Client: How does a nanobody grip a surface where acidic side chains sit right beside greasy ones?

Consultant: It has to cover the hydrocarbon without leaving the carboxylates short of water or polar partners. Here that surface belongs to a response regulatory domain-containing protein from Candidatus Marinimicrobia. Every structure and binding outcome we discuss is computed, with no measurement behind it.

Client: The target sequence is: MNQTEKTFADYKGTENVLVVEDEEMTRNMVTEILEGLGYTVLNAPNAETAIEISDDFEDDIHLLLSDVIMPLMNGKQLSNQLAMSRPTMKVLFMSGYTDNMLAPYGILEENIHFLQKPFSVKILTQKVRETLDS

The starting nanobody is: QVQLVESGGGLVQAGGSLRLSCAASGSDIRLVNMGWYRQAPGKQRELVATITRHGKIKYADSVKGRFTISRDNAKNTVYLQMNSLKPEDTAVYYCRHWVLRNRSLKEYWGQGTQVTVSS

Structure prediction before any mutation:
């Protein structure tokens, strides 16, 4: 059984990823990890900036990696809005809350990709690749 | 270095008109997004009108049909024509310049110009 065969290189990619995270250290860490795997990473501290980035970016955004809970516009609302102009974009949500606290945001549905904070480099990179390949 | 200078504000009677100007230096406004925002006392800054580098224009619902954003590329200047002004339009109006640089937005703001609409 080759249960340990996956490595950092197995999660490489060239896709364009938009990261939305209000905590600067977390946003920078995620950006650096994904860029190290070959992804093009755009980042925003909130939903409003993420929309402005999406409007200004001239290529596809293949993945939205976003906080669920944000003031003014939450991650689900953001994903719905971006999907109107980017219908093939995949979505991966990040949250430190339990599943029960996420139900009002529509995150508990079977087809929703989710990454619980805190997460390891391995968990982050695996989940990103899995979401893009889904 | 990008600098934005707003002008054209002042005191105007309700129903009147003003034209705000935002003269940009250090950046070609054709290559960036430009916009007008406003902030009334005790309130948060809000979008008024924006024009993207691709020409897409957006207005706040409260100003649609009354305000028009435009640009003069030769003068490197963005305008806000404000018609049918109401006391609720009283605010400091700010010019914003933004564009995606590398992985994130880079933005600059002007110092603002006061618009006061008397009833």
């Amino acid at each position: 059984m080759n249960q340990t065969e996956k490595t950092f290189a197995d999660y490489k990619g060239t896709e364009n990823v938009l990261v939305v995270e209000d905590e600067e250290m977390t946003r920078n860490m995620v950006t650096e990890i994904l860029e190290g795997l070959g992804y093009t990473v755009l980042n925003a501290p909130n939903a409003e900036t993420a929309i402005e980035i999406s409007d200004d970016f001239e290529d596809d955004i293949h993945l939205l990696l976003s906080d669920v809970i944000m003031p003014l516009m939450n991650g689900k609302q953001l994903s719905n809005q971006l999907a109107m102009s980017r219908p093939t974009m995949k979505v991966l949500f990040m949250s430190g809350y339990t599943d029960n606290m996420l139900a009002p945001y529509g995150i508990l549905e079977e087809n929703i990709h989710f990454l619980q904070k805190p997460f390891s480099v391995k968990i982050l990179t695996q989940k990103v690749r899995e979401t893009l390949d889904s | 270095q990008v600098q934005l200078v707003e002008s054209g504000g002042g005191l105007v009677q309700a129903g009147g008109s003003l034209r705000l100007s935002c003269a940009a230096s250090g950046s070609d406004i054709r290559l960036v997004n430009m916009g007008w925002y406003r902030q009334a006392p005790g309130k948060q800054r809000e979008l008024v009108a924006t024009i993207t580098r691709h020409g897409k224009i957006k207005y706040a619902d409260s100003v649609k049909g009354r305000f028009t954003i435009s640009r003069d590329n030769a003068k490197n200047t963005v305008y806000l024509q404000m018609n049918s002004l109401k006391p609720e339009d009283t605010a400091v109006y700010y010019c914003r310049h933004w564009v995606l640089r590398n992985r994130s937005l880079k933005e600059y703001w002007g110092q603002g110009t006061q618009v006061t609409v008397s009833s």

I number each chain sequentially, without an antibody scheme, and every swap is in the binder. Take Leu100Pro, in CDR3. The leucine lies against target Leu42, Ile53, Asp56 and Phe57, and its backbone hydrogen-bonds to Asp56.

Consultant: Predicted binding is sharply reduced, with no reliable placement on the target. Proline lacks a backbone NH and leucine's reach, so it probably compromises both the hydrogen bond and the packing.

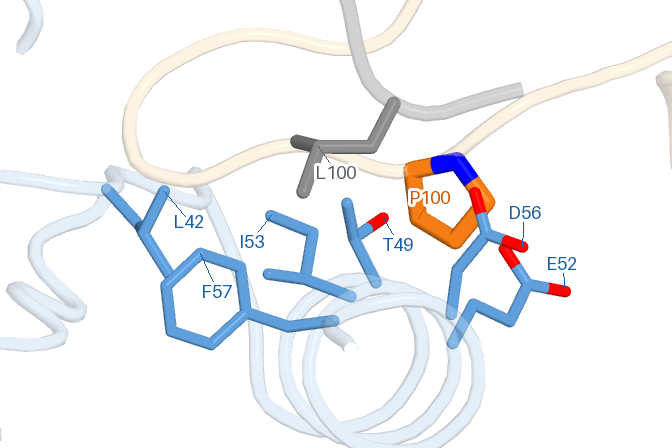
Leu100Pro overlaid on the earlier pose near target Leu42, Ile53, Asp56 and Phe57, with the old side chain gray, the new one orange and target residues blue. In every panel, a dashed line is a polar contact in that particular model; some don't hold up in repeat predictions, and the text doesn't count them.

Client: And Asn33Thr/Arg103Lys? Asn33, in CDR1, hydrogen-bonds to target Asp56. Arg103, in CDR3, forms a salt bridge with target Glu35 and meets Asn43 through packing and a backbone hydrogen bond.

Consultant: This mutant is far less likely to bind, by the model, and its position is uncertain. Threonine may be too short to reach Asp56, but either swap could be responsible.

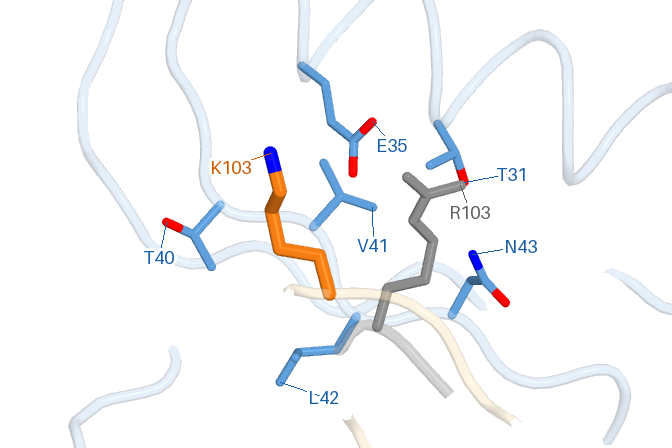
Arg103Lys near target Glu35, Leu42 and Asn43.

Client: What about Arg103Ile/Ser104Gly? That replaces the same arginine and a serine that grazes target Asn43 and Ile53.

Consultant: The pair is predicted to be very damaging, leaving no dependable complex. Isoleucine cannot form the salt bridge and glycine may loosen the loop, though their effects can't be separated.

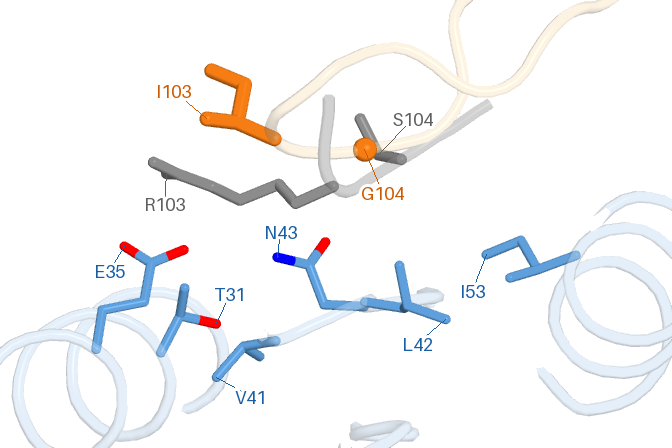
Arg103Ile/Ser104Gly near target Glu35, Asn43 and Ile53.

Client: Leu105Ile changes a CDR3 residue resting on the target helix at Thr49, Glu52 and Ile53.

Consultant: It is predicted to be advantageous and becomes the current lead. Isoleucine touches the same residues, while binder Leu100 loses contact with target Leu42. Branching nearer the backbone may suit the helix, but the contacts don't explain the gain.

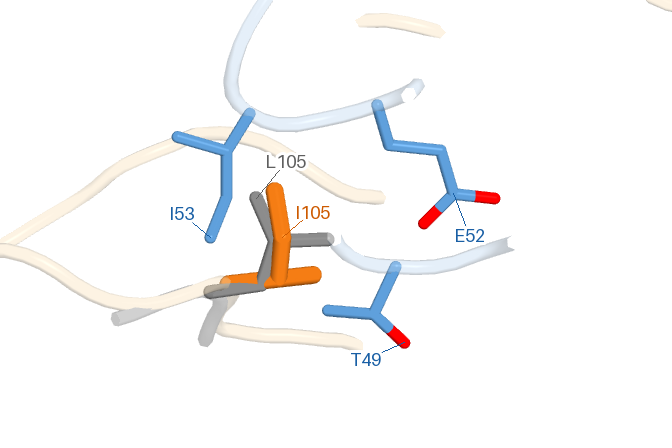
Leu105Ile beside target Thr49, Glu52 and Ile53.

Client: In CDR2, consider Arg53Lys/His54Lys. The arginine forms salt bridges with target Asp56 and Glu58 and hydrogen-bonds to the Asp56 backbone. The histidine hydrogen-bonds to Glu58.

Consultant: Predicted binding is improved, so both lysines join Ile105 in the current lead. Lys53 only brushes Asp56, while Lys54 makes a salt bridge with Glu58. Position 54 may be the better place from which to meet that charge, although neither swap is isolated.

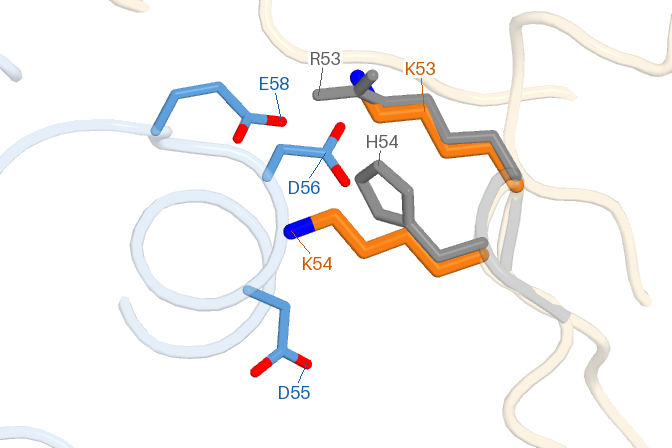
Arg53Lys/His54Lys near target Asp55, Asp56 and Glu58.

Client: Then Lys53Gly/Ile105Tyr, replacing that light touch on target Asp56 and the packing against Thr49, Glu52 and Ile53?

Consultant: It is predicted to destabilize the complex severely, and no convincing arrangement emerges. Tyrosine may be too bulky against the helix, while glycine removes a positive charge near an acidic patch.

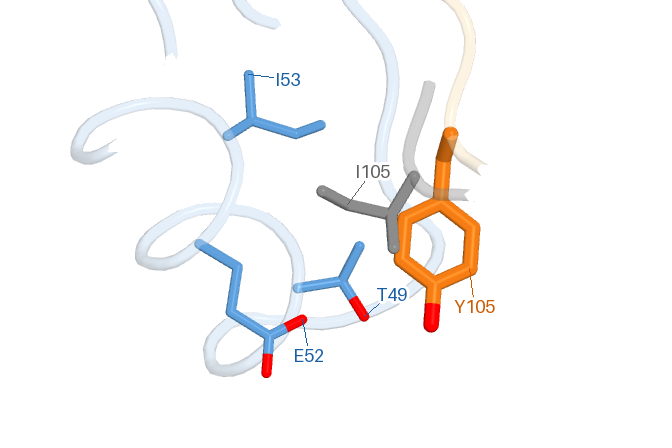
Ile105Tyr overlaid on the earlier pose beside target Thr49, Glu52 and Ile53.

Client: Ser104Thr/Ile105Asn alters the same helix contact, plus the serine skimming target Asn43 and Ile53.

Consultant: By the model, binding is much less likely, and the interface is unresolved. I suspect asparagine's polar amide is a poor cover for target Ile53, though threonine may contribute.

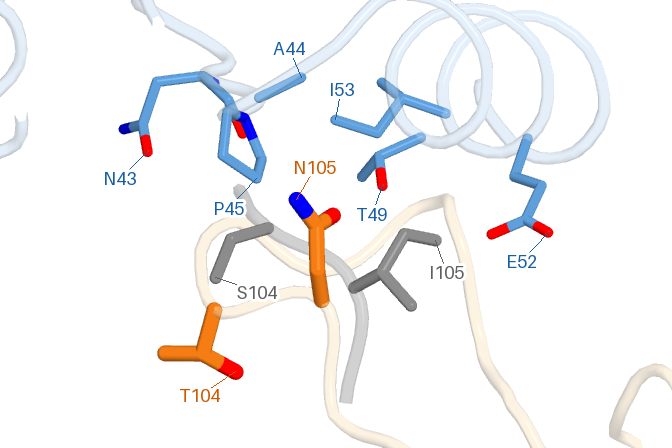
Ser104Thr/Ile105Asn overlaid on the earlier pose near target Asn43, Thr49, Glu52 and Ile53.

Client: How does Asn33Asp/Trp98Arg fare? Asn33 has its hydrogen bond to target Asp56, and Trp98, in CDR3, leans on target Glu52.

Consultant: Predicted binding is greatly reduced, with no trustworthy pose. Aspartate would put a negative charge beside Asp56, and arginine gives up the broad ring covering Glu52. Either could be costly.

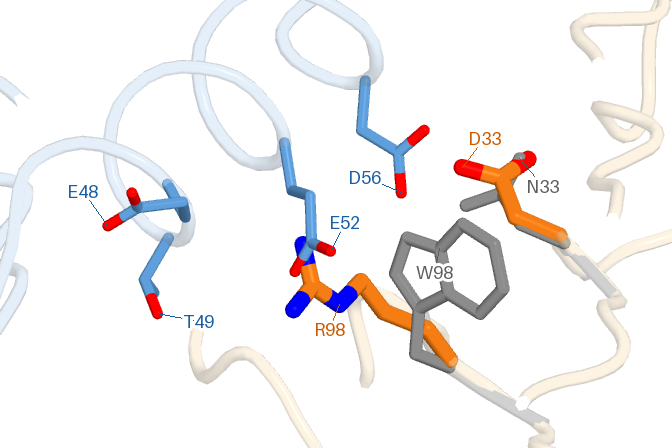
Asn33Asp/Trp98Arg overlaid on the earlier pose near target Glu52 and Asp56.

Client: And Lys54His/Trp98Arg, changing the salt bridge to target Glu58 and that ring on Glu52?

Consultant: This too is predicted to be highly damaging, and the binder finds no settled position. Histidine is compatible with the starting complex, so suspicion falls on the shared Trp98Arg. A nearby acid apparently isn't enough to make arginine suitable.

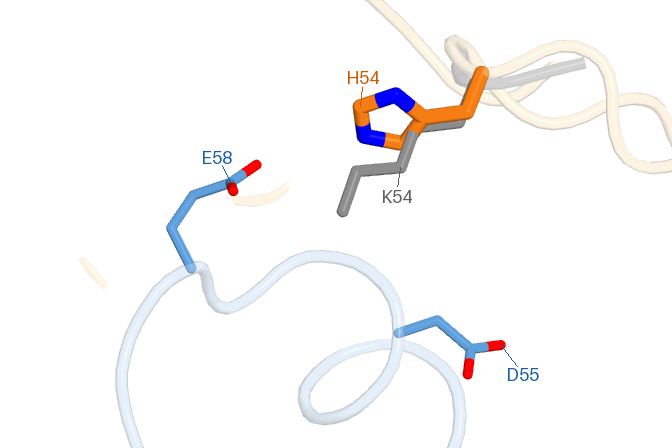
Lys54His overlaid on the earlier pose near target Asp55 and Glu58.

Client: What of Leu100Asn? In the current lead, the leucine contacts target Ile53, Asp56 and Phe57 and keeps its backbone bond to Asp56.

Consultant: The swap is predicted to destabilize the complex badly, leaving its geometry in doubt. Asparagine keeps the backbone NH and is near leucine's size, which suggests that hydrophobic character itself matters here.

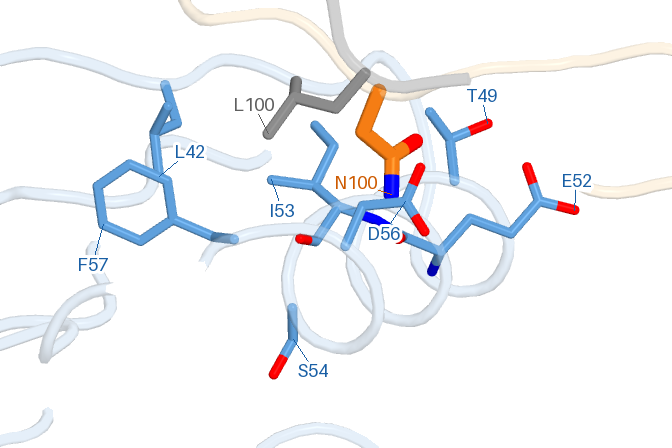
Leu100Asn overlaid on the earlier pose near target Ile53, Asp56 and Phe57.

Client: Val99Leu/Ser104Glu involves marginal contacts: valine with target Asp56, serine with Asn43 and Ile53.

Consultant: It is predicted to be tolerated, without displacing the current lead. Leu99 still just grazes Asp56, Glu104 has no lasting partner, and binder Arg103 loses its backbone bond to target Asn43. These contacts seem peripheral.

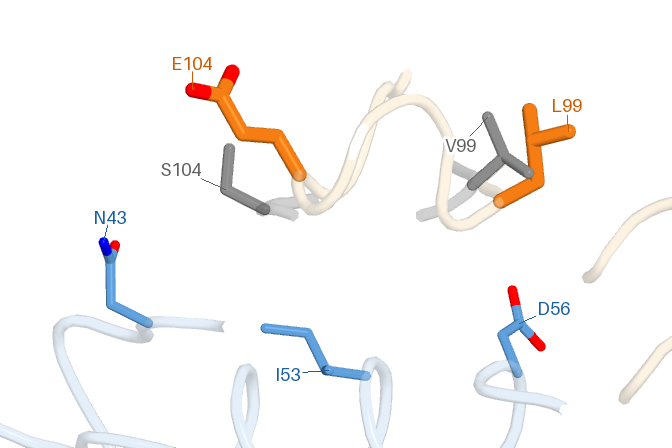
Val99Leu/Ser104Glu near target Asn43, Ile53 and Asp56.

Client: Suppose Leu100Trp/Ser104Tyr. That replaces the leucine on target Ile53, Asp56 and Phe57, and the serine at the edge of Asn43 and Ile53.

Consultant: Predicted binding is heavily reduced, with no credible docked structure. Tryptophan is hydrophobic but may overfill leucine's space. The tyrosine could also interfere.

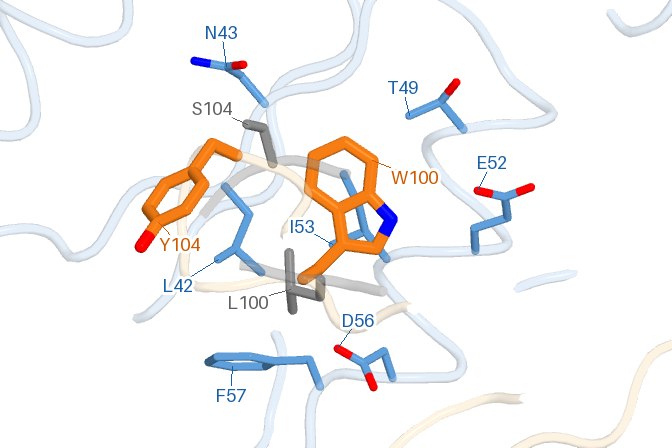
Leu100Trp/Ser104Tyr near target Leu42, Asn43, Ile53 and Phe57.

Client: Arg96Ile changes the CDR3 residue that forms a salt bridge with target Glu52.

Consultant: That mutant is far less likely to bind, by the model, which cannot place it reliably. A short hydrocarbon presumably leaves the carboxylate without its partner.

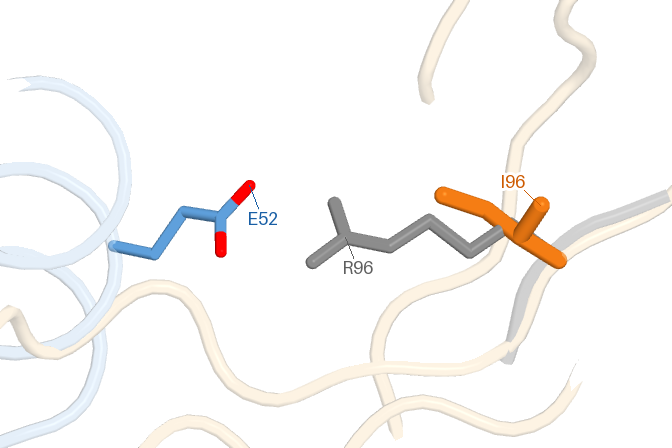
Arg96Ile overlaid on the earlier pose beside target Glu52.

Client: And Val99His, where the valine hardly reaches target Asp56?

Consultant: Predicted binding is essentially unchanged, and the current lead keeps valine. Histidine makes the same faint contact, so this side chain probably contributes little.

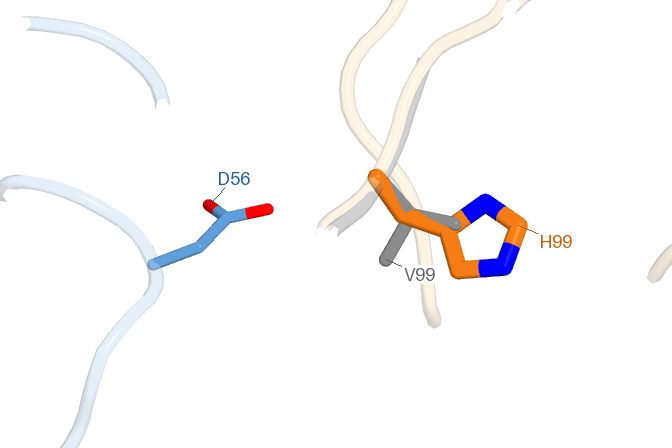
Val99His beside target Asp56.

Client: Consider Lys53Arg/Arg96Lys. Lys53 brushes target Asp56, and Arg96 pairs with Glu52.

Consultant: The combination is predicted to be strongly damaging. Yet Arg53 regains its bonds to Asp56 and Glu58, and Lys96 still bridges to Glu52. Binder Glu107 now sits close to target Glu52, so repulsion may be involved. Arginine's broader charged group at 96 may shield those acids better, though the swap at 53 could share the blame.

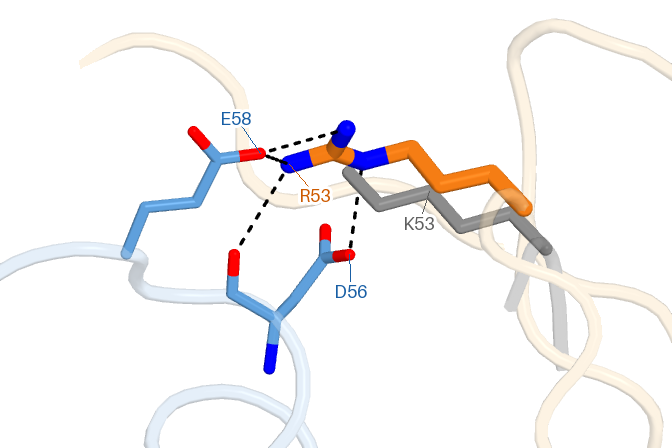
Lys53Arg near target Asp56 and Glu58.

Client: What about Arg103Leu/Ser104Gln? In the current lead, Arg103 lies along target Thr40 and Leu42, with a backbone bond to Asn43. Ser104 skims Asn43 and Ile53.

Consultant: This is predicted to stabilize the complex and becomes the current lead. Leu103 keeps the Thr40 and Leu42 contacts without the backbone bond, and Gln104 has no consistent partner. Binder Leu100 regains target Leu42, while Ile105 loses Thr49. Leucine may cover this strand well without carrying a charge. The poor prediction with isoleucine could reflect its shape, the accompanying glycine or the earlier background, so neither swap earns sole credit.

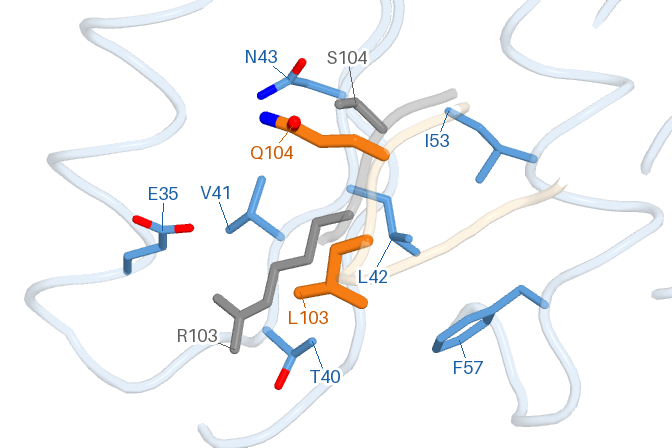
Arg103Leu/Ser104Gln near target Thr40, Leu42, Asn43 and Ile53.

Client: And Arg96Tyr, at the salt bridge to target Glu52?

Consultant: Predicted binding is drastically reduced, and no well-defined complex appears. Tyrosine can donate a hydrogen bond but, like isoleucine, lacks the positive charge Glu52 seems to need.

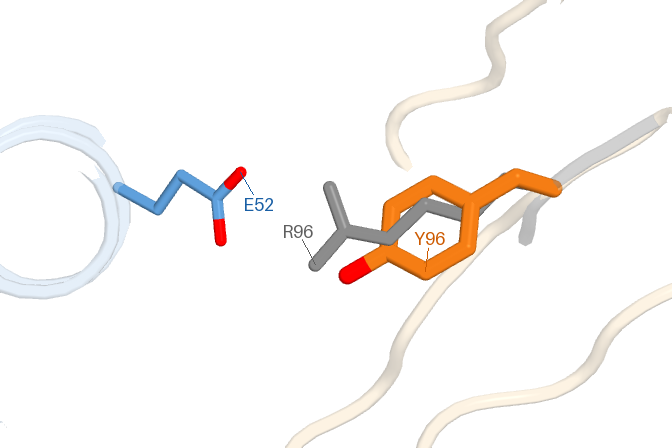
Arg96Tyr overlaid on the earlier pose beside target Glu52.

Client: Which design comes out best overall?

Consultant: The one carrying Arg53Lys/His54Lys/Arg103Leu/Ser104Gln/Leu105Ile. Its predicted binding is greatly improved over the start, and its interface is modelled with confidence.

Its sequence is: QVQLVESGGGLVQAGGSLRLSCAASGSDIRLVNMGWYRQAPGKQRELVATITKKGKIKYADSVKGRFTISRDNAKNTVYLQMNSLKPEDTAVYYCRHWVLRNLQIKEYWGQGTQVTVSS

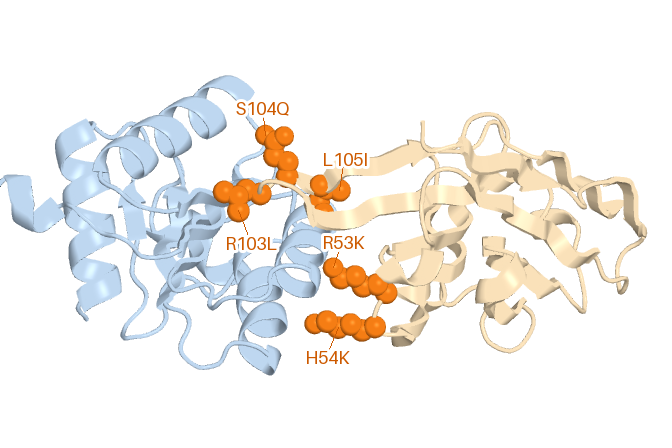
The whole final complex, with the target pale blue, the binder pale orange and side chains that differ from the start as orange spheres.

Client: So what does this target want from a binder?

Consultant: The predictions favor medium-sized aliphatic side chains over its greasy patch: binder Leu100 on target Leu42, Ile53 and Phe57, Leu103 on Thr40 and Leu42, and Ile105 against Glu52 and Ile53. For the acids, they favor binder Arg96 pairing with target Glu52, Trp98 covering it, and Asn33 and the backbone of Leu100 hydrogen-bonding to Asp56. The CDR2 lysines are favored as a pair, though neither is a main contact in the final model. Binder positions 99 and 104 allow some variety.

The predictions argue most directly against proline or asparagine at 100 and uncharged replacements at 96. On weaker evidence from paired swaps, they also disfavor large aromatics at 100 or 105, a polar residue at 105, lysine at 96, and replacing Asn33 or Trp98.